# Side-chain edits in a minibinder against an intradiol dioxygenase domain protein

The starting design was a 63-residue minibinder that laid two helices and their connecting loop against an intradiol ring-cleavage dioxygenase domain-containing protein from Alphaproteobacteria. All structures and outcomes described here were computed, not measured in a laboratory.

Target sequence: MVTPDVTQGPYYERDVIERRDITDGKEGVPLELRVRIVDGSCNPIANARVDVWHSDAQGIYSGQLAQGDDHSVSTADDNFLRGTQYTDDRGVVVFNTIYPGWYAARTPHIHFKVFVDAKTRLTAQMYFPDALSEYIYLNAPDYQRELERDTVNLTDWILVRSTRKSMAFVQEQVDRYVASITYGVNPAAEPVPDPAPPSPPNGAPIIIEQNKPPENRVSAMLPSAENALVPPAEEPSHTKPRSSGD

Starting design: MKGYTSEEYYEAHQLQYEVFKELYPDIDPFDPNAEQLKIMEDFLSGFVISEEEYLEEVRRRNQ

Modelled complex:
Amino acid sequence: MVTPDVTQGPYYERDVIERRDITDGKEGVPLELRVRIVDGSCNPIANARVDVWHSDAQGIYSGQLAQGDDHSVSTADDNFLRGTQYTDDRGVVVFNTIYPGWYAARTPHIHFKVFVDAKTRLTAQMYFPDALSEYIYLNAPDYQRELERDTVNLTDWILVRSTRKSMAFVQEQVDRYVASITYGVNPAAEPVPDPAPPSPPNGAPIIIEQNKPPENRVSAMLPSAENALVPPAEEPSHTKPRSSGD
Amino acid sequence: MKGYTSEEYYEAHQLQYEVFKELYPDIDPFDPNAEQLKIMEDFLSGFVISEEEYLEEVRRRNQ
């Protein structure tokens, strides 16, 4: 079963940074990524190169001139939250990172690029349970933002237009979340150029909807209070201003 | 509409995990075969439902 390509977006950097721990000093909720690469028959592919990149707790990518909600932050000299690993005999790579933040018009996601025999075979995104993302963004201090999240899984036009939803299976451990996914590739396929992003729904500019919170902000997950990796805030989240509801 | 507590958001995450373990105890989510991978993808896609529907189920289970 072959995973369909998804756009790499504007923030991929081809330079190899071989490391398991990609945090590079960024603060956030600890997240272990377990990515398994298989062929169309679900046989593991060893020695595949897997690149990962994602935004930090504030939705900021490294290596970029204009980041942040007002495009005023430069990270041009940074390479945090980027890395490369090579699959083992079971087709597995592991990264240690932080849970990704959100940024305008996108549901929380992590990018991957997979190379077999030095040729690009897959460009993919990993997506997360909306309820877990909402819980983290409400309760973990590193993720506190003045703006509210404007996009969830159901309203992300890249996700909803993908022929297969690449949702992570997420488990809470004592000291981290563990997100797992299996990507299927065709190791004999010709390299495919980065696919263009799908057109926005109804042709409307995504930016117009960025500060309008979706009516259904989560697709439904609730945490356990006991021994939670991310404890509830000391004050109930209901005292925190929400976007003015109509 | 957002009327749910942080605890309720956290419990929904645990509910998804609990439901998966109950339905598919033999699937290792870190090493699925091809059939199990399809089952996992269908399961995870099926939890793209409204927050209200899941939070109602959590409340029902807590009674």

The binder's first helix rested against target Leu132, Tyr135, the strand from Phe169 to Glu172, and the segment around Leu222. Its loop reached target Arg34 and Arg36, while its second helix ran past target Met1, Arg164, Met167 and Leu154. Target Phe169 lay among binder Tyr17, Phe20, Pro29, Met40 and Leu44. Each mutant was compared with the parent sequence, meaning the best design up to that point.

## 1. p.Glu11Tyr

The p.Glu11Tyr mutant, set against the parent sequence, was predicted to be an equivalent binder. Glu11, in the first helix, had touched target Leu222 and Pro223 and formed backbone hydrogen bonds with them. Tyr11 found no steady partner, the pose shifted, and binder Tyr9 left target Leu222. These contacts appeared dispensable, and the edit was not kept.

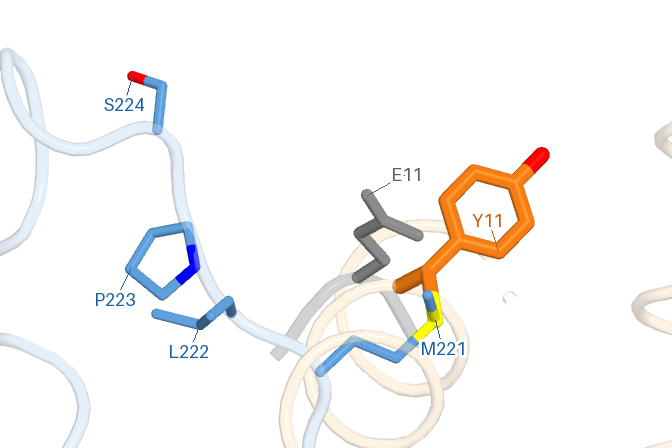
The p.Glu11Tyr edit near target Leu222 and Pro223, with the old side chain gray, the new one orange and target residues blue. Here and below, any dashes link polar atoms that lie close in one sampled model; some don't hold up in repeat predictions, and the text doesn't count them.

## 2. p.Glu11Trp

Carrying p.Glu11Trp, the binder was expected to attach with about equal firmness. Tryptophan exchanged the contacts with target Leu222 and Pro223 for one with Val230, while the pose moved and binder Lys38 lost target Met1. Neither aromatic residue offered a net benefit, so Glu11 stayed.

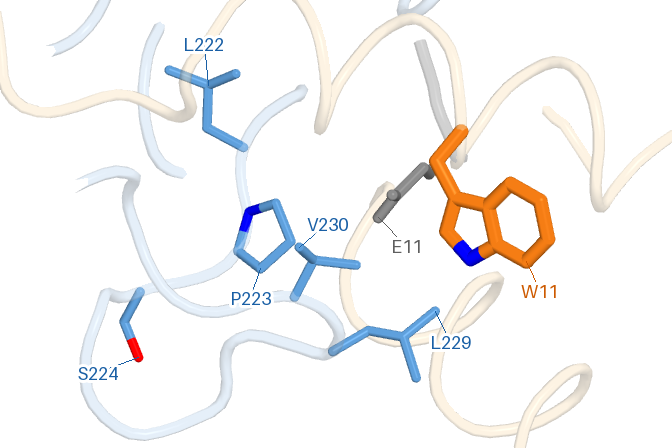
The p.Glu11Trp edit with target Leu222, Pro223 and Val230.

## 3. p.Tyr10Ile

According to the prediction, p.Tyr10Ile made the binder worse at holding the target. Tyr10 had lain against target Tyr135, Pro223, Ser224 and Ala228 and hydrogen-bonded to Glu172. The mutant could not be placed reliably, perhaps because isoleucine has neither the broad ring nor the hydroxyl. Tyr10 was retained.

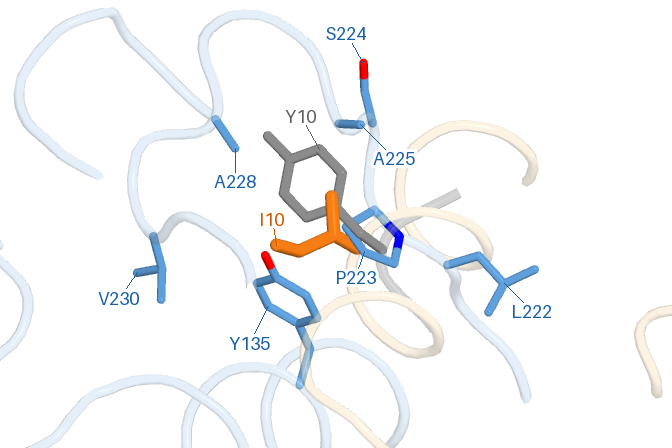
The p.Tyr10Ile mutant laid onto the earlier pose, near target Tyr135, Pro223 and Ala228.

## 4. p.His13Met

The p.His13Met mutant was a weaker binder than the parent sequence in the prediction. His13, in the first helix, had met target Leu132 and Val170, with a backbone hydrogen bond to Leu222. Methionine left the binding position uncertain and was discarded. Although it suits nonpolar neighbours, its flexible chain may have been a poor substitute for a flat ring.

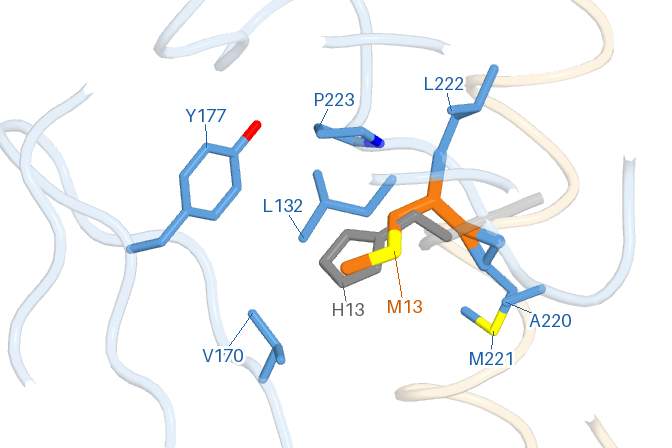
The p.His13Met edit with target Leu132, Val170 and Leu222.

## 5. p.His13Phe

With p.His13Phe, the binder was predicted to attach more firmly. In a shifted pose, Phe13 kept the contacts with target Leu132 and Val170 and added Pro129 and Tyr177, though the backbone bond to Leu222 disappeared. A larger, nonpolar ring probably filled this hydrophobic patch better than histidine had. This mutant became the parent sequence.

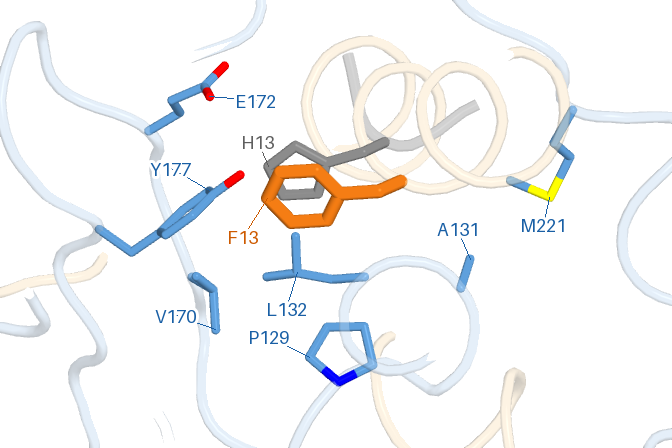
The p.His13Phe edit among target Pro129, Leu132, Val170 and Tyr177.

## 6. p.Glu7Lys

By the prediction, p.Glu7Lys left the binder no better or worse at holding the target. Glu7, in the first helix, had no lasting target contact, and lysine only grazed target Met221 as the pose moved. Reversing a charge with no partner apparently mattered little, and the edit was dropped.

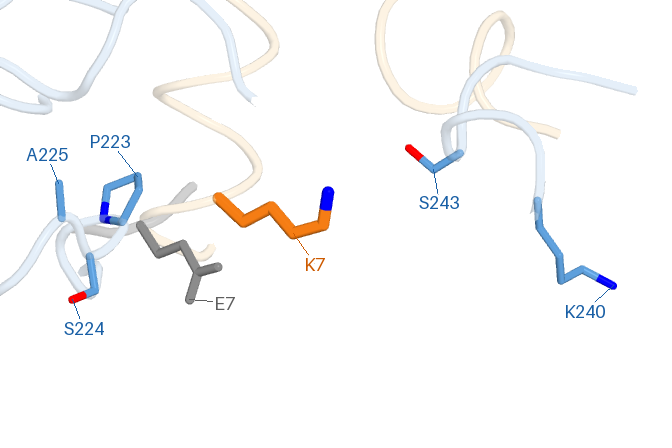
The p.Glu7Lys edit with target Pro223, Ser224 and Lys240.

## 7. p.Leu44Ile

Set against the parent sequence, the p.Leu44Ile mutant was computed to be a weaker binder. Leu44, in the second helix, had nestled against target Met167 and Phe169, whereas the mutant had no dependable placement. Isoleucine is equally large but branches nearer the backbone, which may have spoiled the fit or strained the helix. Leucine stayed.

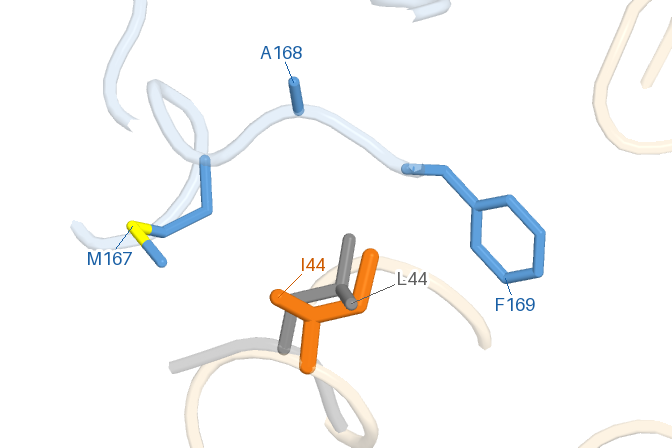
The p.Leu44Ile edit beside target Met167 and Phe169.

## 8. p.Met1Leu

Carrying p.Met1Leu, the binder was modelled as attaching just as firmly. In the parent sequence, the binder's own Met1 had touched target Glu134; leucine made no persistent contact, and the pose changed. A contact from a free chain end was probably worth little. The edit was not adopted.

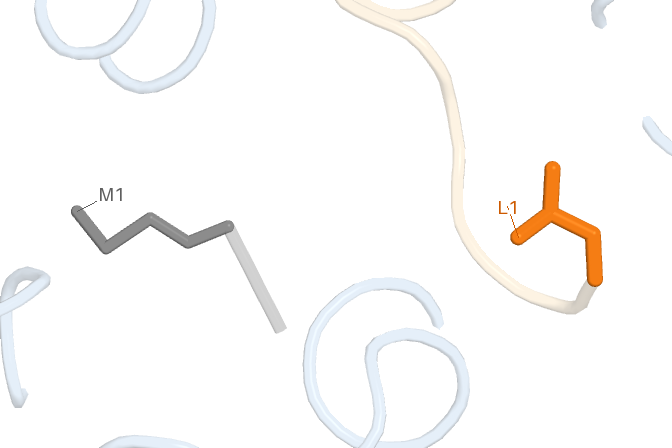
The p.Met1Leu edit, with the old binder laid onto the new pose and no target residue close enough to draw.

## 9. p.Phe13Leu

The prediction indicated that p.Phe13Leu made the binder worse at holding the target. Phe13 had spanned target Pro129, Leu132, Val170 and Tyr177, but leucine yielded no trustworthy pose. Together with the methionine result, this suggested that the site needed a ring, and that hydrophobicity alone was insufficient. Phe13 remained.

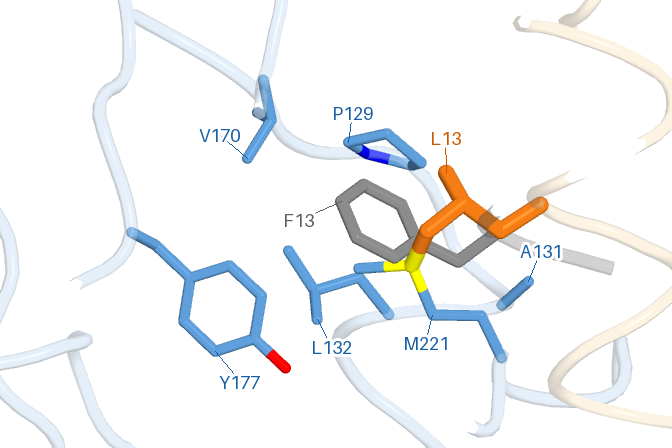
The p.Phe13Leu edit among target Pro129, Leu132, Val170 and Tyr177.

## 10. p.Lys2His

The p.Lys2His mutant was predicted to bind about as well as the parent sequence. Neither residue engaged the target steadily from this position in the binder's opening loop. The pose shifted and binder Ala12 gained a contact with target Leu222, without evident benefit, so Lys2 was kept.

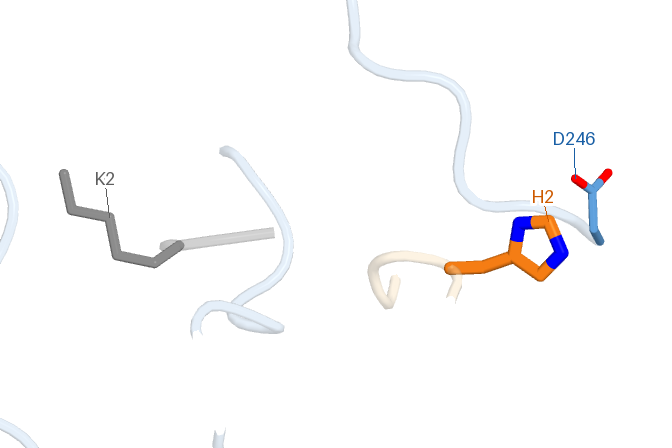
The p.Lys2His edit near target Asp246, with the old binder laid onto the new pose.

## 11. p.Phe20Arg

Bearing p.Phe20Arg, the binder was expected to attach far less firmly. Phe20, in the first helix, had leaned against target Phe169, and the mutant could not be positioned with confidence. Arginine probably disrupted the nonpolar cluster around that target ring by introducing a charge that is costly to bury. The edit was rejected.

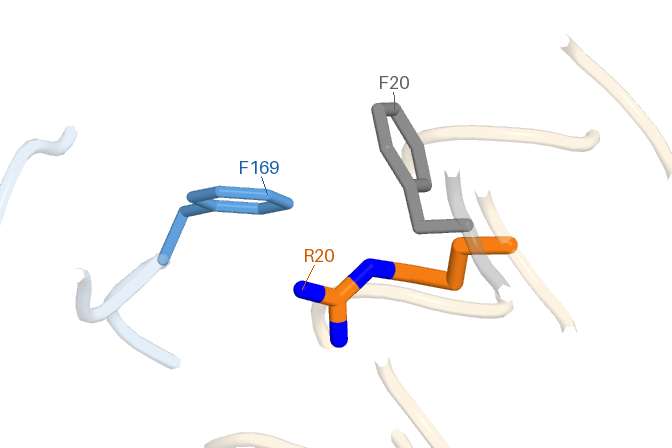
The p.Phe20Arg mutant laid onto the earlier pose, beside target Phe169.

## 12. p.Asp31Glu

According to the prediction, p.Asp31Glu made the binder better at holding the target. Asp31, in the connecting loop, had formed a salt bridge with target Arg36; in the shifted pose, Glu31 paired with target Arg90 instead. The extra methylene may have let the same negative charge reach a better-placed partner. The edit joined Phe13 in the parent sequence.

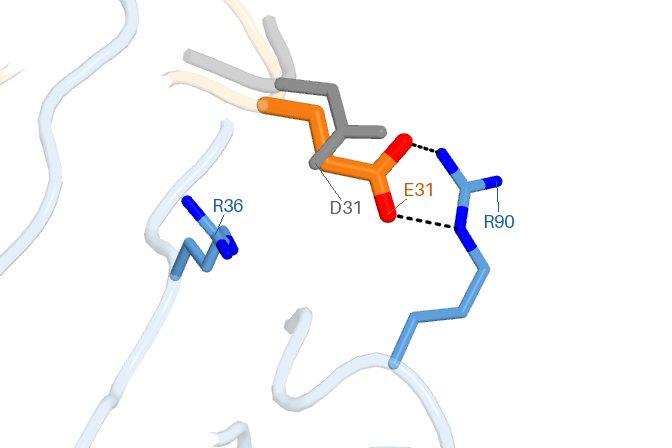
The p.Asp31Glu edit with target Arg36 and Arg90.

## 13. p.Lys2Pro

The p.Lys2Pro mutant, compared with the parent sequence, was an equivalent binder in the prediction. Lys2 had by then brushed target Asp246, whereas proline lightly touched Val218 and Leu222. The pose moved, bringing binder Tyr9 against target Leu222. Position 2 again seemed indifferent to its side chain and was left unchanged.

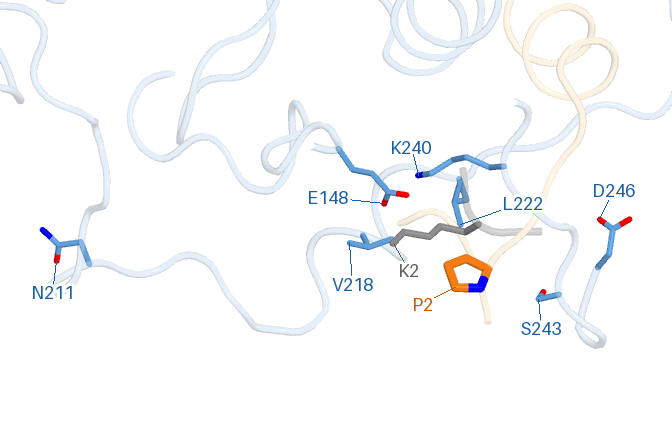
The p.Lys2Pro edit with target Val218, Leu222 and Asp246.

## 14. p.Ile49Tyr

Carrying p.Ile49Tyr, the binder was predicted to attach far more firmly. Ile49, in the second helix, had scarcely reached target Leu154, whereas Tyr49 lay against both Leu154 and Lys165. A long aromatic side chain can cover a leucine and the hydrocarbon stem of a lysine together.

The pose also shifted. Binder Tyr17 left target Gln171, gaining Pro129, Val170 and a hydrogen bond to the Ala168 backbone, while binder Phe13 lost target Pro129 and binder Met40 lost target Phe169. The improvement may therefore have reflected this reseating as well as the new ring. The mutant became the parent sequence.

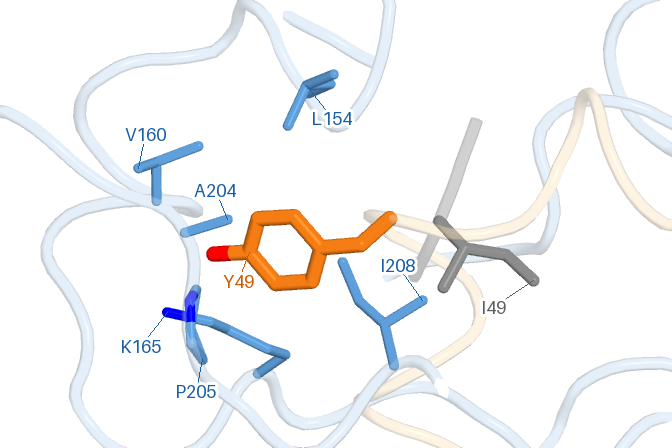
The p.Ile49Tyr edit beside target Leu154 and Lys165.

## 15. p.Glu41Ala

In the prediction, p.Glu41Ala made the binder neither better nor worse at holding the target. Alanine preserved this second-helix position's contact with target Met1 but gave up the salt bridge to Arg164. Binder Ser45 gained a hydrogen bond to the target Lys165 backbone, and binder Glu51 traded target Pro129 for Ala131. The bridge was apparently minor or compensated for. The edit was not carried forward.

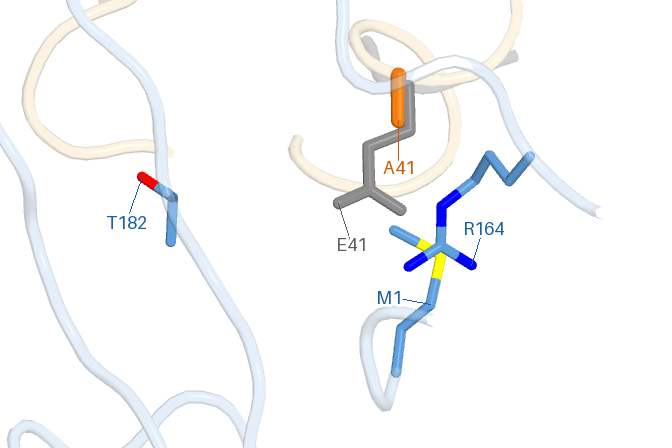
The p.Glu41Ala edit with target Met1, Arg164 and Thr182.

## 16. p.Asn62Arg

Against the parent sequence, the p.Asn62Arg mutant was computed to be a comparable binder. Neither side chain, near the end of the second helix, held on to the target. Elsewhere, binder Leu15 met target Leu222, binder Glu53 met target Lys212, and binder Ser45 hydrogen-bonded to the target Lys165 backbone. Why these additions brought no gain was unclear, and Asn62 stayed.

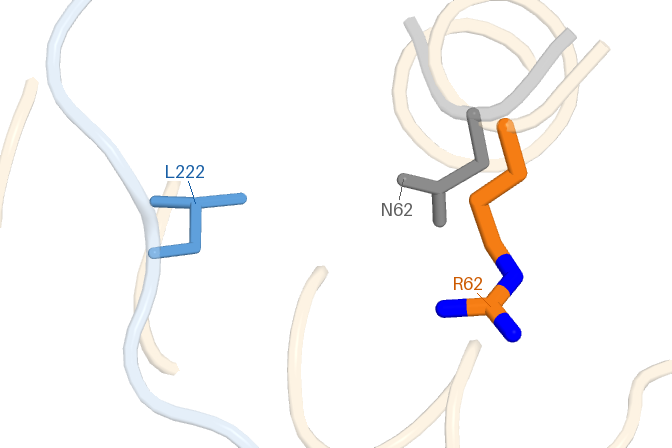
The p.Asn62Arg edit with target Leu222.

## 17. p.Tyr54Phe

With p.Tyr54Phe, the binder was expected to attach with much the same firmness. The pose moved, but neither ring at this second-helix position had a consistent target partner. The hydroxyl seemed to contribute little, and the parent sequence stood.

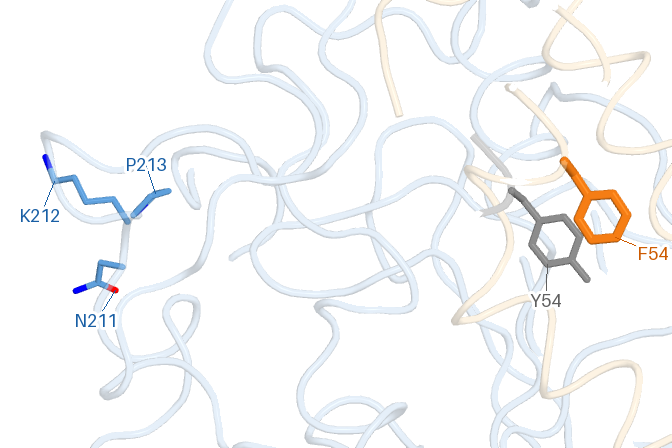
The p.Tyr54Phe edit near target Asn211, Lys212 and Pro213.

## The final design and what the target wants

The best design was p.His13Phe/p.Asp31Glu/p.Ile49Tyr. It was predicted to bind far better than the starting design, with a confidently modelled interface that no longer included the target segment around Leu222.

Final design: MKGYTSEEYYEAFQLQYEVFKELYPDIDPFEPNAEQLKIMEDFLSGFVYSEEEYLEEVRRRNQ

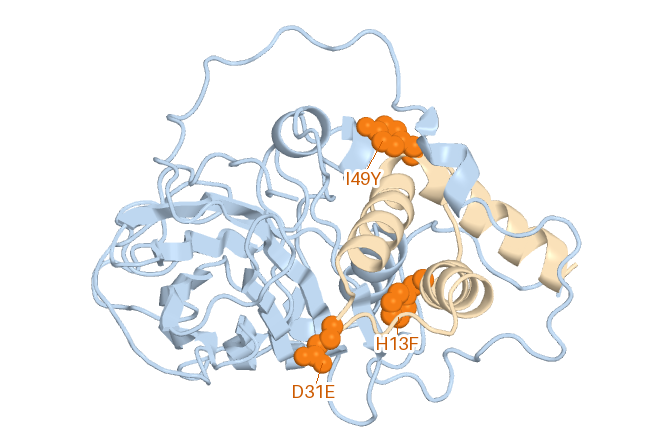
The final complex, with the target pale blue, the binder pale orange and the side chains that differ from the start as orange spheres.

The predictions favored aromatic side chains along the binder's first helix: Tyr10 against target Tyr135 and hydrogen-bonded to Glu172, Phe13 over target Leu132, Val170 and Tyr177, and Phe20 against target Phe169. On the second helix they favored Leu44 beside target Met167 and Phe169, and the long ring of Tyr49 across target Leu154 and Lys165. In the loop they preferred glutamate to aspartate at position 31, within reach of target Arg90. Binder Tyr9, Tyr17, Phe30, Phe47 and Val48 also supplied nonpolar contact, although no edit tested them.

The substitutions to avoid, by these predictions, were isoleucine at binder positions 10 and 44, methionine or leucine at 13, and above all arginine at 20, beside target Phe169. Edits at binder positions 1, 2, 7, 11, 41, 54 and 62 made little difference. Overall, the predictions favored well-fitted rings on the target's nonpolar patches, supported by an acidic side chain long enough to reach its partner.